The starting design is an 81-residue minibinder that rests two helices against its target, an aspartate racemase from Bacteroidota. All structures and binding effects described here are computed, not measured in a laboratory.

Target sequence: MQSKIKHIGILGGMGMSSTILMQKYLFEMHRHNYKSRPLPLVTYYIVDIKKVFEYQFAGQWKPYADYLSECIIKLEKSKCDFVSIAAVTPHIVYDSLCEKAKIPLLNIFANTAHEFEKKKIDSVLLLATSFTAKAGLFERNIKKSVKKVILPNKKDQEFLDSLIYRSLAVGEKKESYKNEISRLIGKYDCDGVVLGCTDLPLVFSQKDTSIPVIDTLRCHASATLRYSYRSE

Starting binder sequence: GEEEKAEKEYKEFKKEMKKLMKEAMKELDKRLSSPDSKDNKEEREEEIEEAKMRLAEKFAEELAFMQLYVENQRKKAKKKS

Predicted starting complex, target first:
Amino acid sequence: MQSKIKHIGILGGMGMSSTILMQKYLFEMHRHNYKSRPLPLVTYYIVDIKKVFEYQFAGQWKPYADYLSECIIKLEKSKCDFVSIAAVTPHIVYDSLCEKAKIPLLNIFANTAHEFEKKKIDSVLLLATSFTAKAGLFERNIKKSVKKVILPNKKDQEFLDSLIYRSLAVGEKKESYKNEISRLIGKYDCDGVVLGCTDLPLVFSQKDTSIPVIDTLRCHASATLRYSYRSE
Amino acid sequence: GEEEKAEKEYKEFKKEMKKLMKEAMKELDKRLSSPDSKDNKEEREEEIEEAKMRLAEKFAEELAFMQLYVENQRKKAKKKS
Repeated sequence: MQSKIKHIGILGGMGMSSTILMQKYLFEMHRHNYKSRPLPLVTYYIVDIKKVFEYQFAGQWKPYADYLSECIIKLEKSKCDFVSIAAVTPHIVYDSLCEKAKIPLLNIFANTAHEFEKKKIDSVLLLATSFTAKAGLFERNIKKSVKKVILPNKKDQEFLDSLIYRSLAVGEKKESYKNEISRLIGKYDCDGVVLGCTDLPLVFSQKDTSIPVIDTLRCHASATLRYSYRSE
Repeated sequence: GEEEKAEKEYKEFKKEMKKLMKEAMKELDKRLSSPDSKDNKEEREEEIEEAKMRLAEKFAEELAFMQLYVENQRKKAKKKS
């Protein structure tokens, strides 16, 4: 007898772009790595995006966490066996969410750390926007799994910010962007590169460099499917 | 001290963010004003609206991390005082 496949709950909308990308990754990975297995049941709860944006803008983390906990309760009532949050930002309040949740909440940083171990990565260059990098959420959570987290210098970070925003505005993948990112990576002595922005996979991938490229949302999606098929 | 440094960095980042958003919005306005897309007007309008959504989502994410950064620096300043 096959063990029961766990029902996936996805908390999404923070943003919708990352939620759509998460679903794309789940579907691709099922097709490539699990096609002999049934596709798991997936229930999405898309938050009230305007409400979430307002809490984030005001820095009101308590109401933010309370609201997300309410959304997780709805996924519990929909018979989800666990929850994956399809964005990095809500992990600011991950501990608060775990205190109220009655089913497991997967952690995107723990899932990324699993990949560091598999690929024997000791030092990483973090590619993210200035505020994402400076806030320290990535660094604090992943440095327990790697010996060193490297941040780009000021000029490289300004270039990266500009590239990310211009890429979002035009919606184009430009060949020059992958070359410029590769050149930037070459300035740093690192075992791997973390894509801390869901928009970077659109213009830069493993094919563009010889060192491991770690896409945090892809790591999270992989762990989500793995957990769904895992026996208790 | 550390609090004054954090507030100065906060102001600098806020200014940089506004500049990046202005540049992105100018790029969208150029695409919106293009006359050569008459045959594909509906598709172009959808693409531009999707780009506006992506930019708004990214801006909201950046604001969240900016607030987290400032809070962390204020906590460090209080511990040292």

The binder's second helix makes most of the contacts. Its F65 sits among target T89, I92, F131, T132, A135 and L137, while its E57, E61 and E62 supply hydrogen bonds. From the first helix, F13, M17 and L20 cover the surface around target F131 and Y165. Each round mutates the current lead, initially this design, and is judged against it.

## Round 1: positions 57, 64 and 68

Introduced into the binder, E57→K, A64→L and L68→K give a predicted affinity that is compromised. Binder E57 originally hydrogen-bonds to target M16 and S17, A64 lies against target Q56, and L68 against target I92 and A135. The variant cannot be placed reliably. Charge reversal, crowding or a lysine on a nonpolar patch could each be responsible.

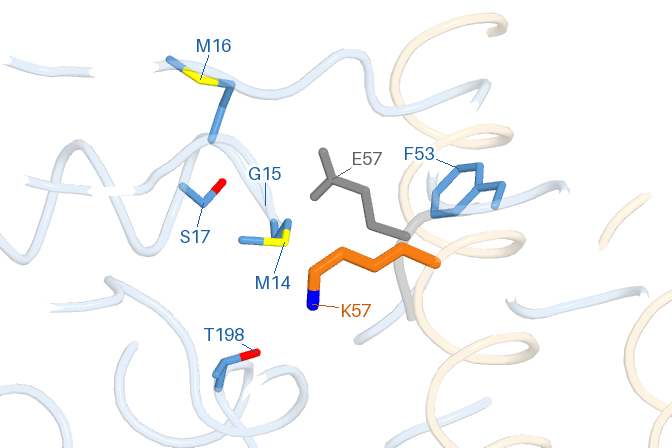
E57→K near target G15, M16 and S17, with the old side chain gray, the new one orange and target residues blue. Dashes in these pictures mark polar contacts in a single prediction; only those that persist from model to model count as bonds in the text.

## Round 2: positions 54, 65 and 71

Upon R54→F, F65→E and E71→W, the complex is predicted to form much less readily. Binder R54 gives up a side chain that hydrogen-bonds to the target L168 backbone, while E71 only grazes target W61 to begin with. No dependable arrangement emerges. A carboxylate in the largely nonpolar F65 pocket is a plausible cause, though not an isolated one.

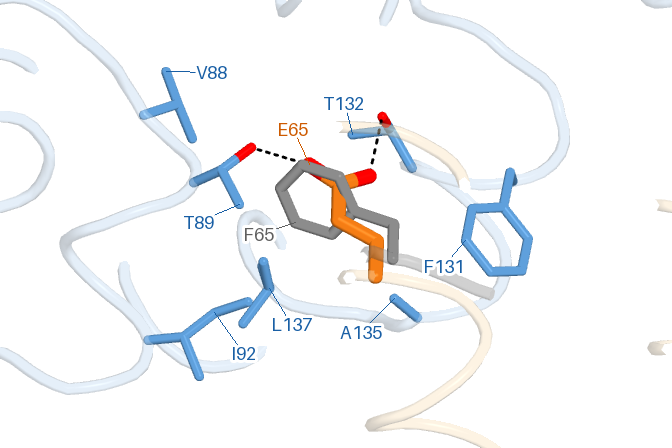
F65→E among target T89, I92, F131, T132, A135 and L137.

## Round 3: position 61

The E61→K variant is predicted to bind less tightly than the current lead. Glutamate hydrogen-bonds to target T89, whereas lysine only brushes that area. Binder E16 gains a salt bridge to target R166, but contacts with target L168 and V170 are lost. The site appears to prefer a hydrogen-bond acceptor to a long cation.

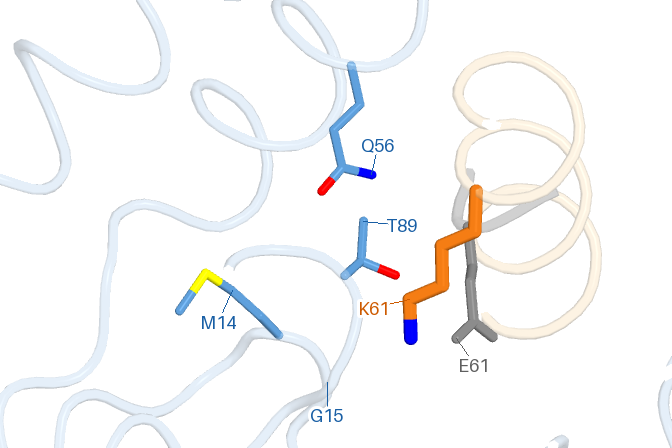
E61→K beside target M14, G15, Q56 and T89.

## Round 4: position 33

Introduced into the binder, S33→E leaves predicted affinity about the same. Neither side chain keeps in contact with the target, which probably explains the indifference. The mutation is not kept.

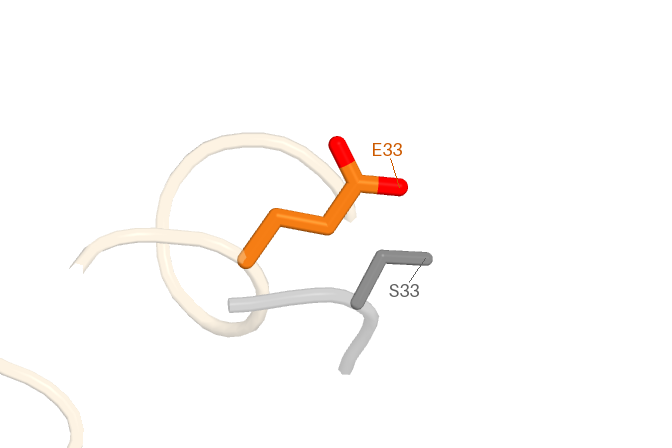
S33→E, with no target residue close enough to be drawn.

## Round 5: positions 20, 55 and 65

Upon L20→M, L55→E and F65→Q, the complex is expected to form less readily. In the current lead, L20 touches target D161, S162 and Y165, L55 touches target L168 and A169, and F65 fills its pocket. The variant's placement is uncertain. Making two nonpolar contact residues polar probably costs hydrophobic burial.

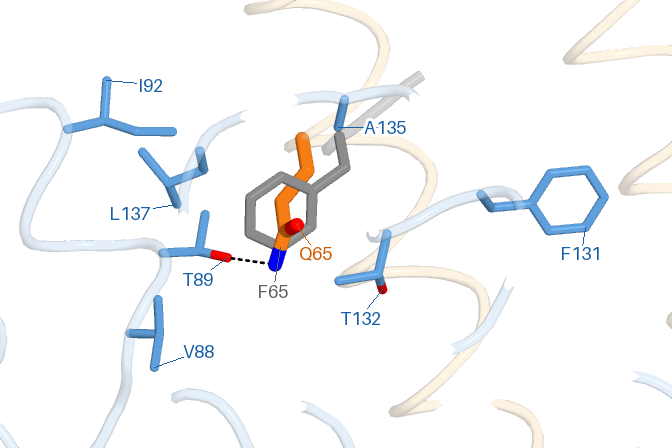
F65→Q among target T89, I92, F131, T132, A135 and L137.

## Round 6: position 20

The L20→M variant is predicted to bind about as tightly as the current lead, which stays. Methionine retains target D161 and Y165 but lets go of S162, and binder R54 and L55 lose hold of target L168. This tolerance suggests that the polar substitutions account for the loss in round 5.

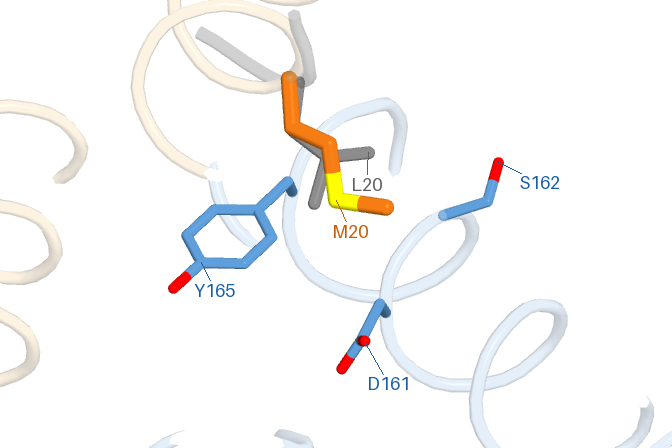
L20→M against target D161, S162 and Y165.

## Round 7: positions 20, 61 and 66

Introduced together, L20→I, E61→Q and M66→W compromise predicted affinity. Binder I20 retains only target Y165, and Q61 lacks the hydrogen bond to target T89. Binder W66 trades methionine's packing against target F131 for a bond to its backbone and contact with K134, while binder F65 also loses F131. The cost cannot be assigned to any one mutation.

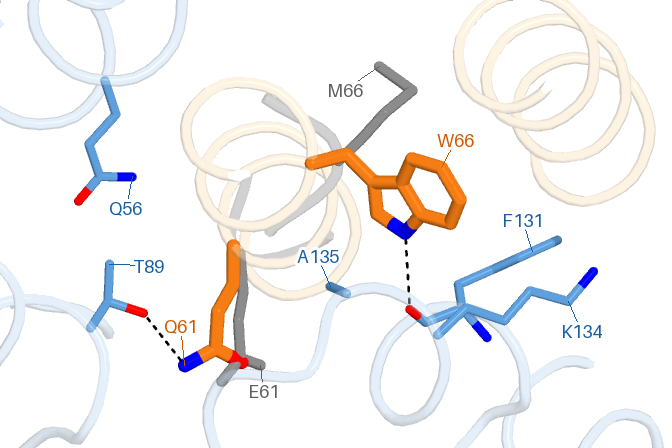
M66→W and E61→Q near target T89, F131, K134 and A135.

## Round 8: positions 51, 62 and 63

Upon A51→L, E62→D and L63→M, the complex is predicted to form more readily, and this variant becomes the current lead. Binder L51 reaches target V170, where alanine only skims the neighbouring residues. Binder D62 keeps the hydrogen bonds to target T129 and T132 and adds one to Y165, while M63 rests on target F57 as leucine does. Binder R54 also gains a salt bridge to target D199. The shorter acid and the added nonpolar surface may both help, but neither is tested alone.

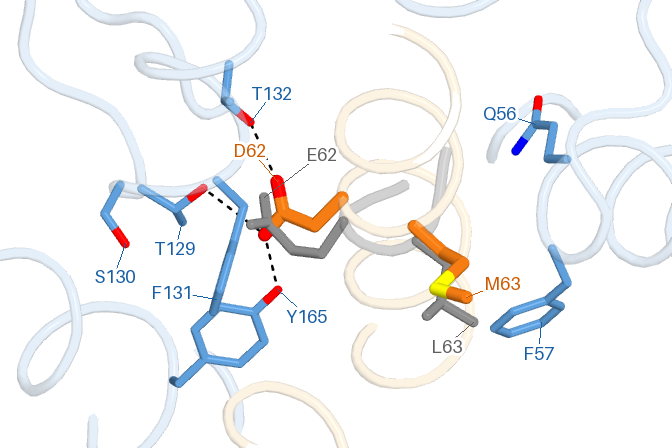
E62→D and L63→M near target F57, T129, T132 and Y165.

## Round 9: positions 27, 54 and 63

The variant with E27→F, R54→M and M63→L is predicted to bind far less tightly than the current lead. Binder F27 gains contact with target V170 and E172, and L63 still meets target F57. Binder M54, being uncharged, cannot keep the salt bridge to target D199. That loss is a reasonable suspect, though the other mutations may contribute.

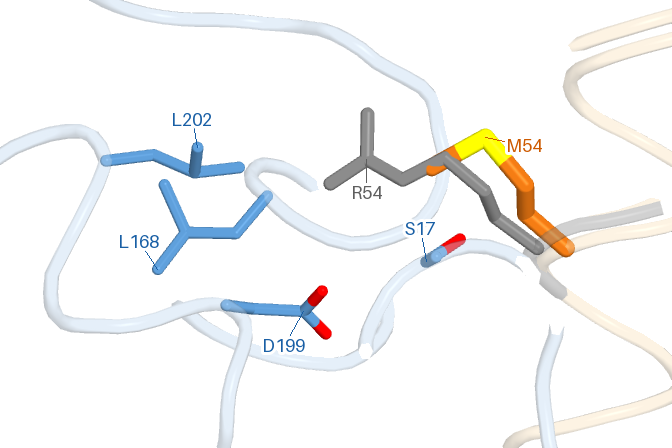
R54→M near target S17, L168, D199 and L202.

## Round 10: position 62

Introduced into the binder, D62→Y gives a lower predicted affinity. Tyrosine lies against target T129 and Y165 but reproduces none of aspartate's hydrogen bonds to them or to T132. Binder M17 and L20 also lose target F131. A compact carboxylate seems to suit this cluster of hydroxyls better than a bulky ring.

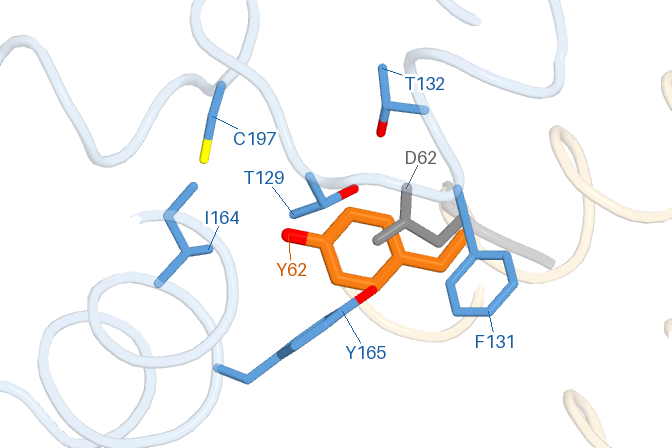
D62→Y among target T129, F131, T132 and Y165.

## Round 11: position 17

Upon M17→L, the complex is predicted to form more readily, and the mutation is carried forward. Methionine here contacts only target F131, whereas leucine touches both F131 and Y165, suggesting that its branched shape fits better between the rings. Binder Y69 gains target A135. The improvement comes even though binder R54's salt bridge to target D199 is absent from this model.

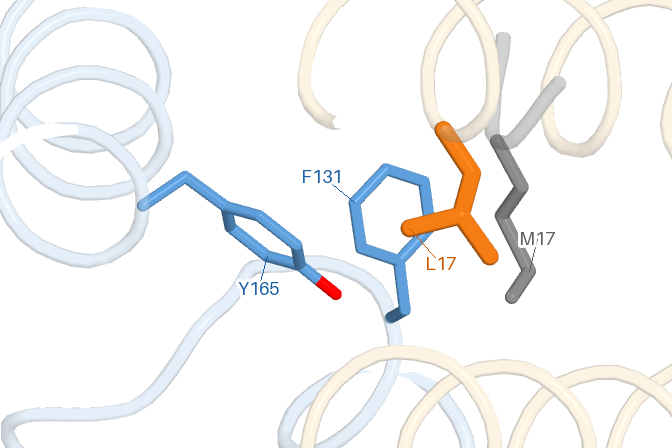
M17→L beside target F131 and Y165.

## Round 12: position 61

The E61→D variant is expected to bind about as tightly as the current lead, and is not kept. Aspartate preserves the hydrogen bond to target T89. Set beside the lysine result, this suggests that the acidic group matters more than its reach.

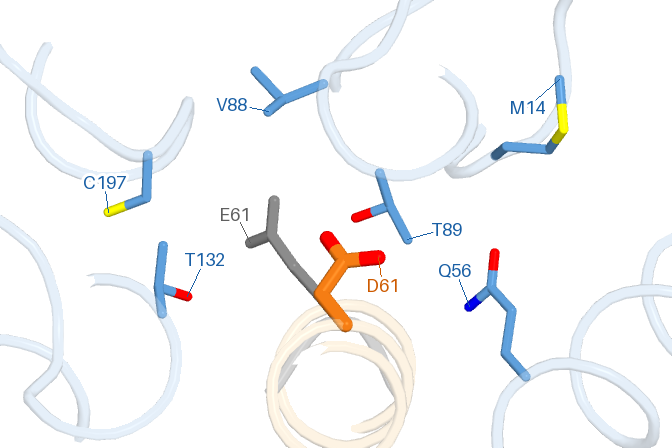
E61→D near target Q56, V88, T89 and T132.

## Round 13: positions 47, 53 and 59

Introduced into the binder, E47→R, M53→I and F59→L roughly conserve predicted affinity. Binder position 47 stays clear of the target, I53 loses methionine's faint contact with target M16 and S17, and L59 takes over the contact with target F57. Little changes at these sites, and the current lead stands.

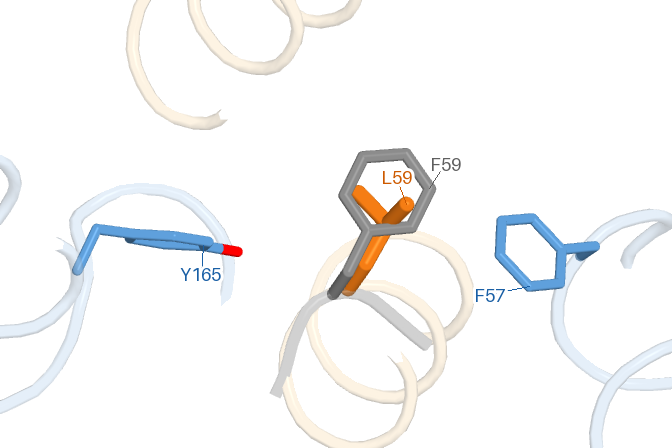
F59→L beside target F57 and Y165.

## Round 14: position 59

Upon F59→A, the complex is predicted to form about as readily. Alanine hardly reaches target F57, so the binder's ring evidently contributes little, perhaps because binder M63 also covers that residue. The mutation is not adopted.

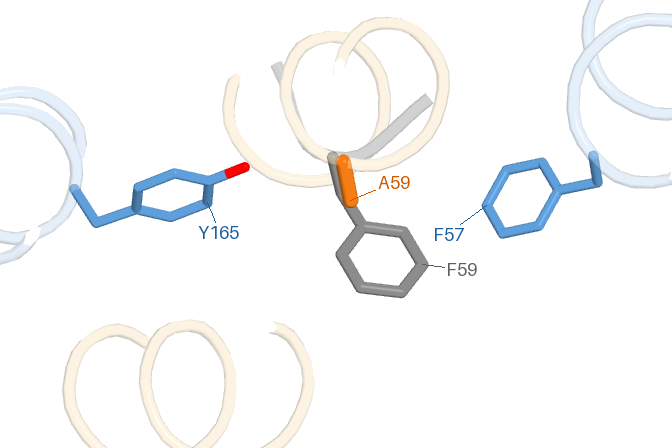
F59→A beside target F57 and Y165.

## Round 15: position 67

The Q67→N variant is predicted to bind about as tightly as the current lead, which is retained. Asparagine keeps the hydrogen bond to the target F57 backbone and adds one to that of Q56, but loses packing against F57 and A58. Either amide appears to serve.

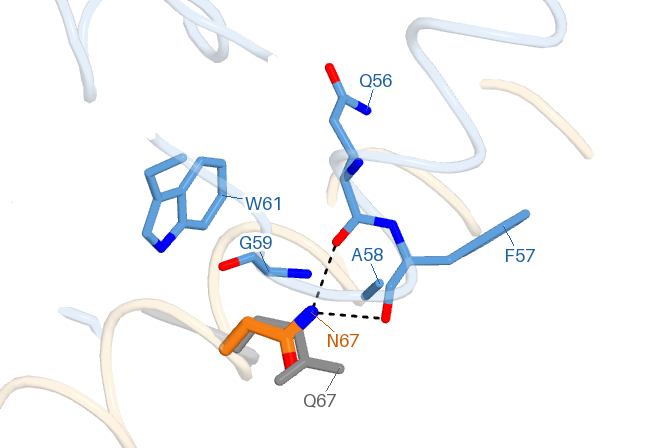
Q67→N beside target Q56, F57, A58 and G59.

## Round 16: position 28

Introduced into the binder, L28→K improves predicted affinity and yields the new current lead. Lysine preserves leucine's contact with target A169 and adds a hydrogen bond to its backbone, plausibly because it combines a nonpolar stem with a donor tip. Binder E23 gains a bond to target S162, although binder R31 loses its bond to target V170 and approaches the like-charged K174.

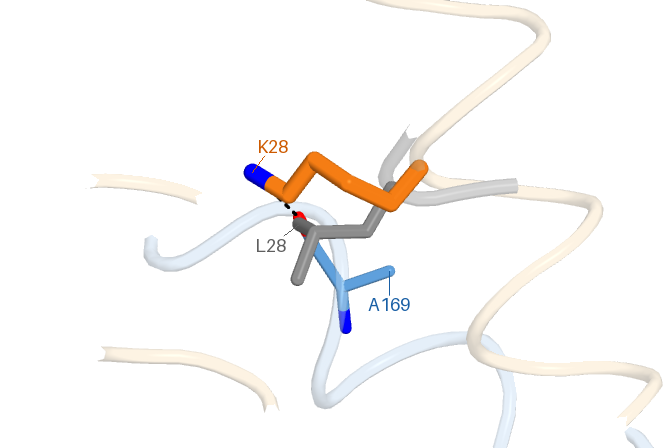
L28→K beside target A169.

## Round 17: position 28

Upon K28→A, the complex is predicted to form less readily. Alanine loses both the packing and the hydrogen bond at target A169, and only grazes V170. Binder E23's bond to target S162 also disappears. This supports the inference that lysine's own interactions matter, beyond the removal of leucine.

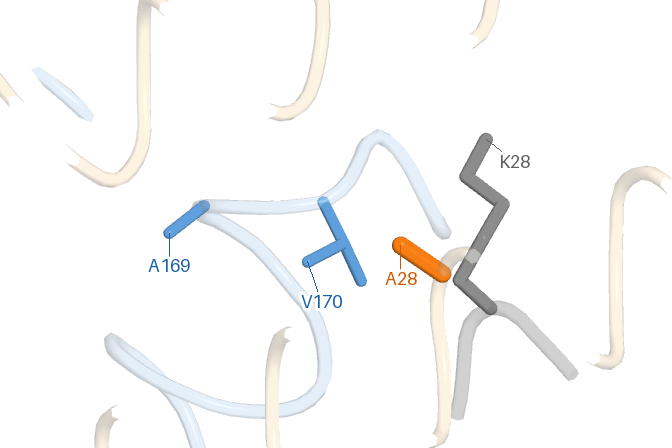
K28→A near target A169 and V170.

## Round 18: positions 27, 53 and 68

The variant with E27→I, M53→F and L68→Y is predicted to bind far less tightly than the current lead. Binder I27 exchanges target A169 for V170, and binder F53 gains target M16. Binder Y68 keeps target I92, swaps A135 for L137 and hydrogen-bonds to R140. The bonds from binder K28 to target A169 and binder E23 to target S162 are lost, but the contacts do not fully explain so large a drop.

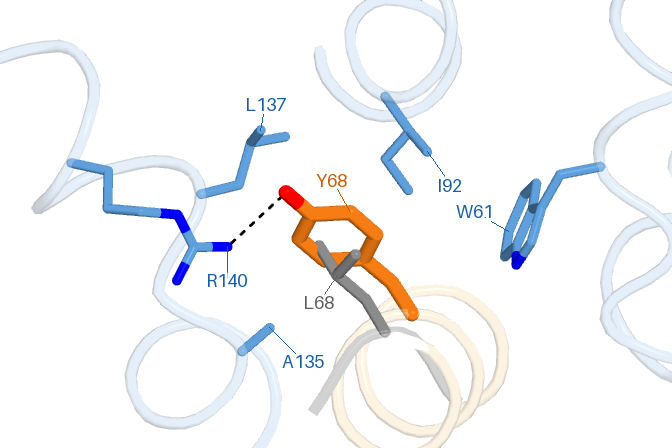
L68→Y among target I92, A135, L137 and R140.

## What the target wants

The best design is the lead from round 16, carrying M17→L, L28→K, A51→L, E62→D and L63→M. It is predicted to bind far better than the starting design, with a confidently modelled interface.

Final binder sequence: GEEEKAEKEYKEFKKELKKLMKEAMKEKDKRLSSPDSKDNKEEREEEIEELKMRLAEKFAEDMAFMQLYVENQRKKAKKKS

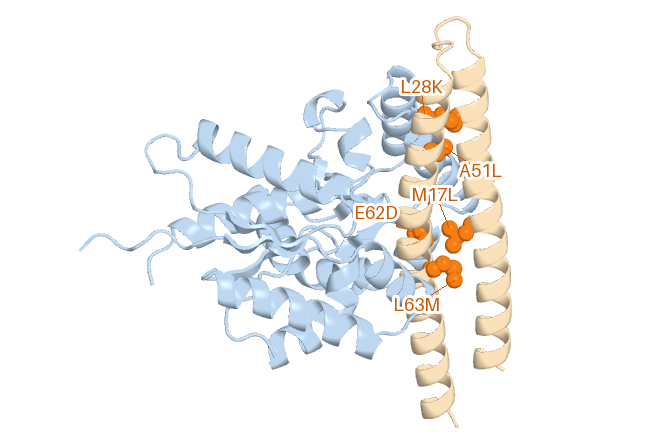
The final complex, with the target pale blue, the binder pale orange and side chains that differ from the start as orange spheres.

The predictions favor a nonpolar core, with binder F65 and L68 around target I92 and A135, although both are only ever changed alongside other residues. Against target F131 and Y165, they favor leucine at binder position 17 and leucine or methionine at 20. Binder L51 and M63, adopted together with D62, add nonpolar contacts with target L168, A169 and F57.

Among polar residues, the predictions favor aspartate at binder position 62, facing target T129, T132 and Y165, and lysine at 28, bonding to the target A169 backbone. Either acid serves at 61, though in the final model E61 lies near the like-charged target D199 and lacks its bond to T89. Binder R54, paired with target D199 in that model, seems worth keeping, since both variants that replace it, among other changes, fare far worse.

Binder positions 33, 47 and 59 tolerate the changes tried, and 67 accepts either amide. The predictions argue against lysine at 61, tyrosine at 62, alanine at 28 and, less directly, polar residues at 65. Added bulk also calls for caution, since new contacts can come with the loss of existing hydrogen bonds.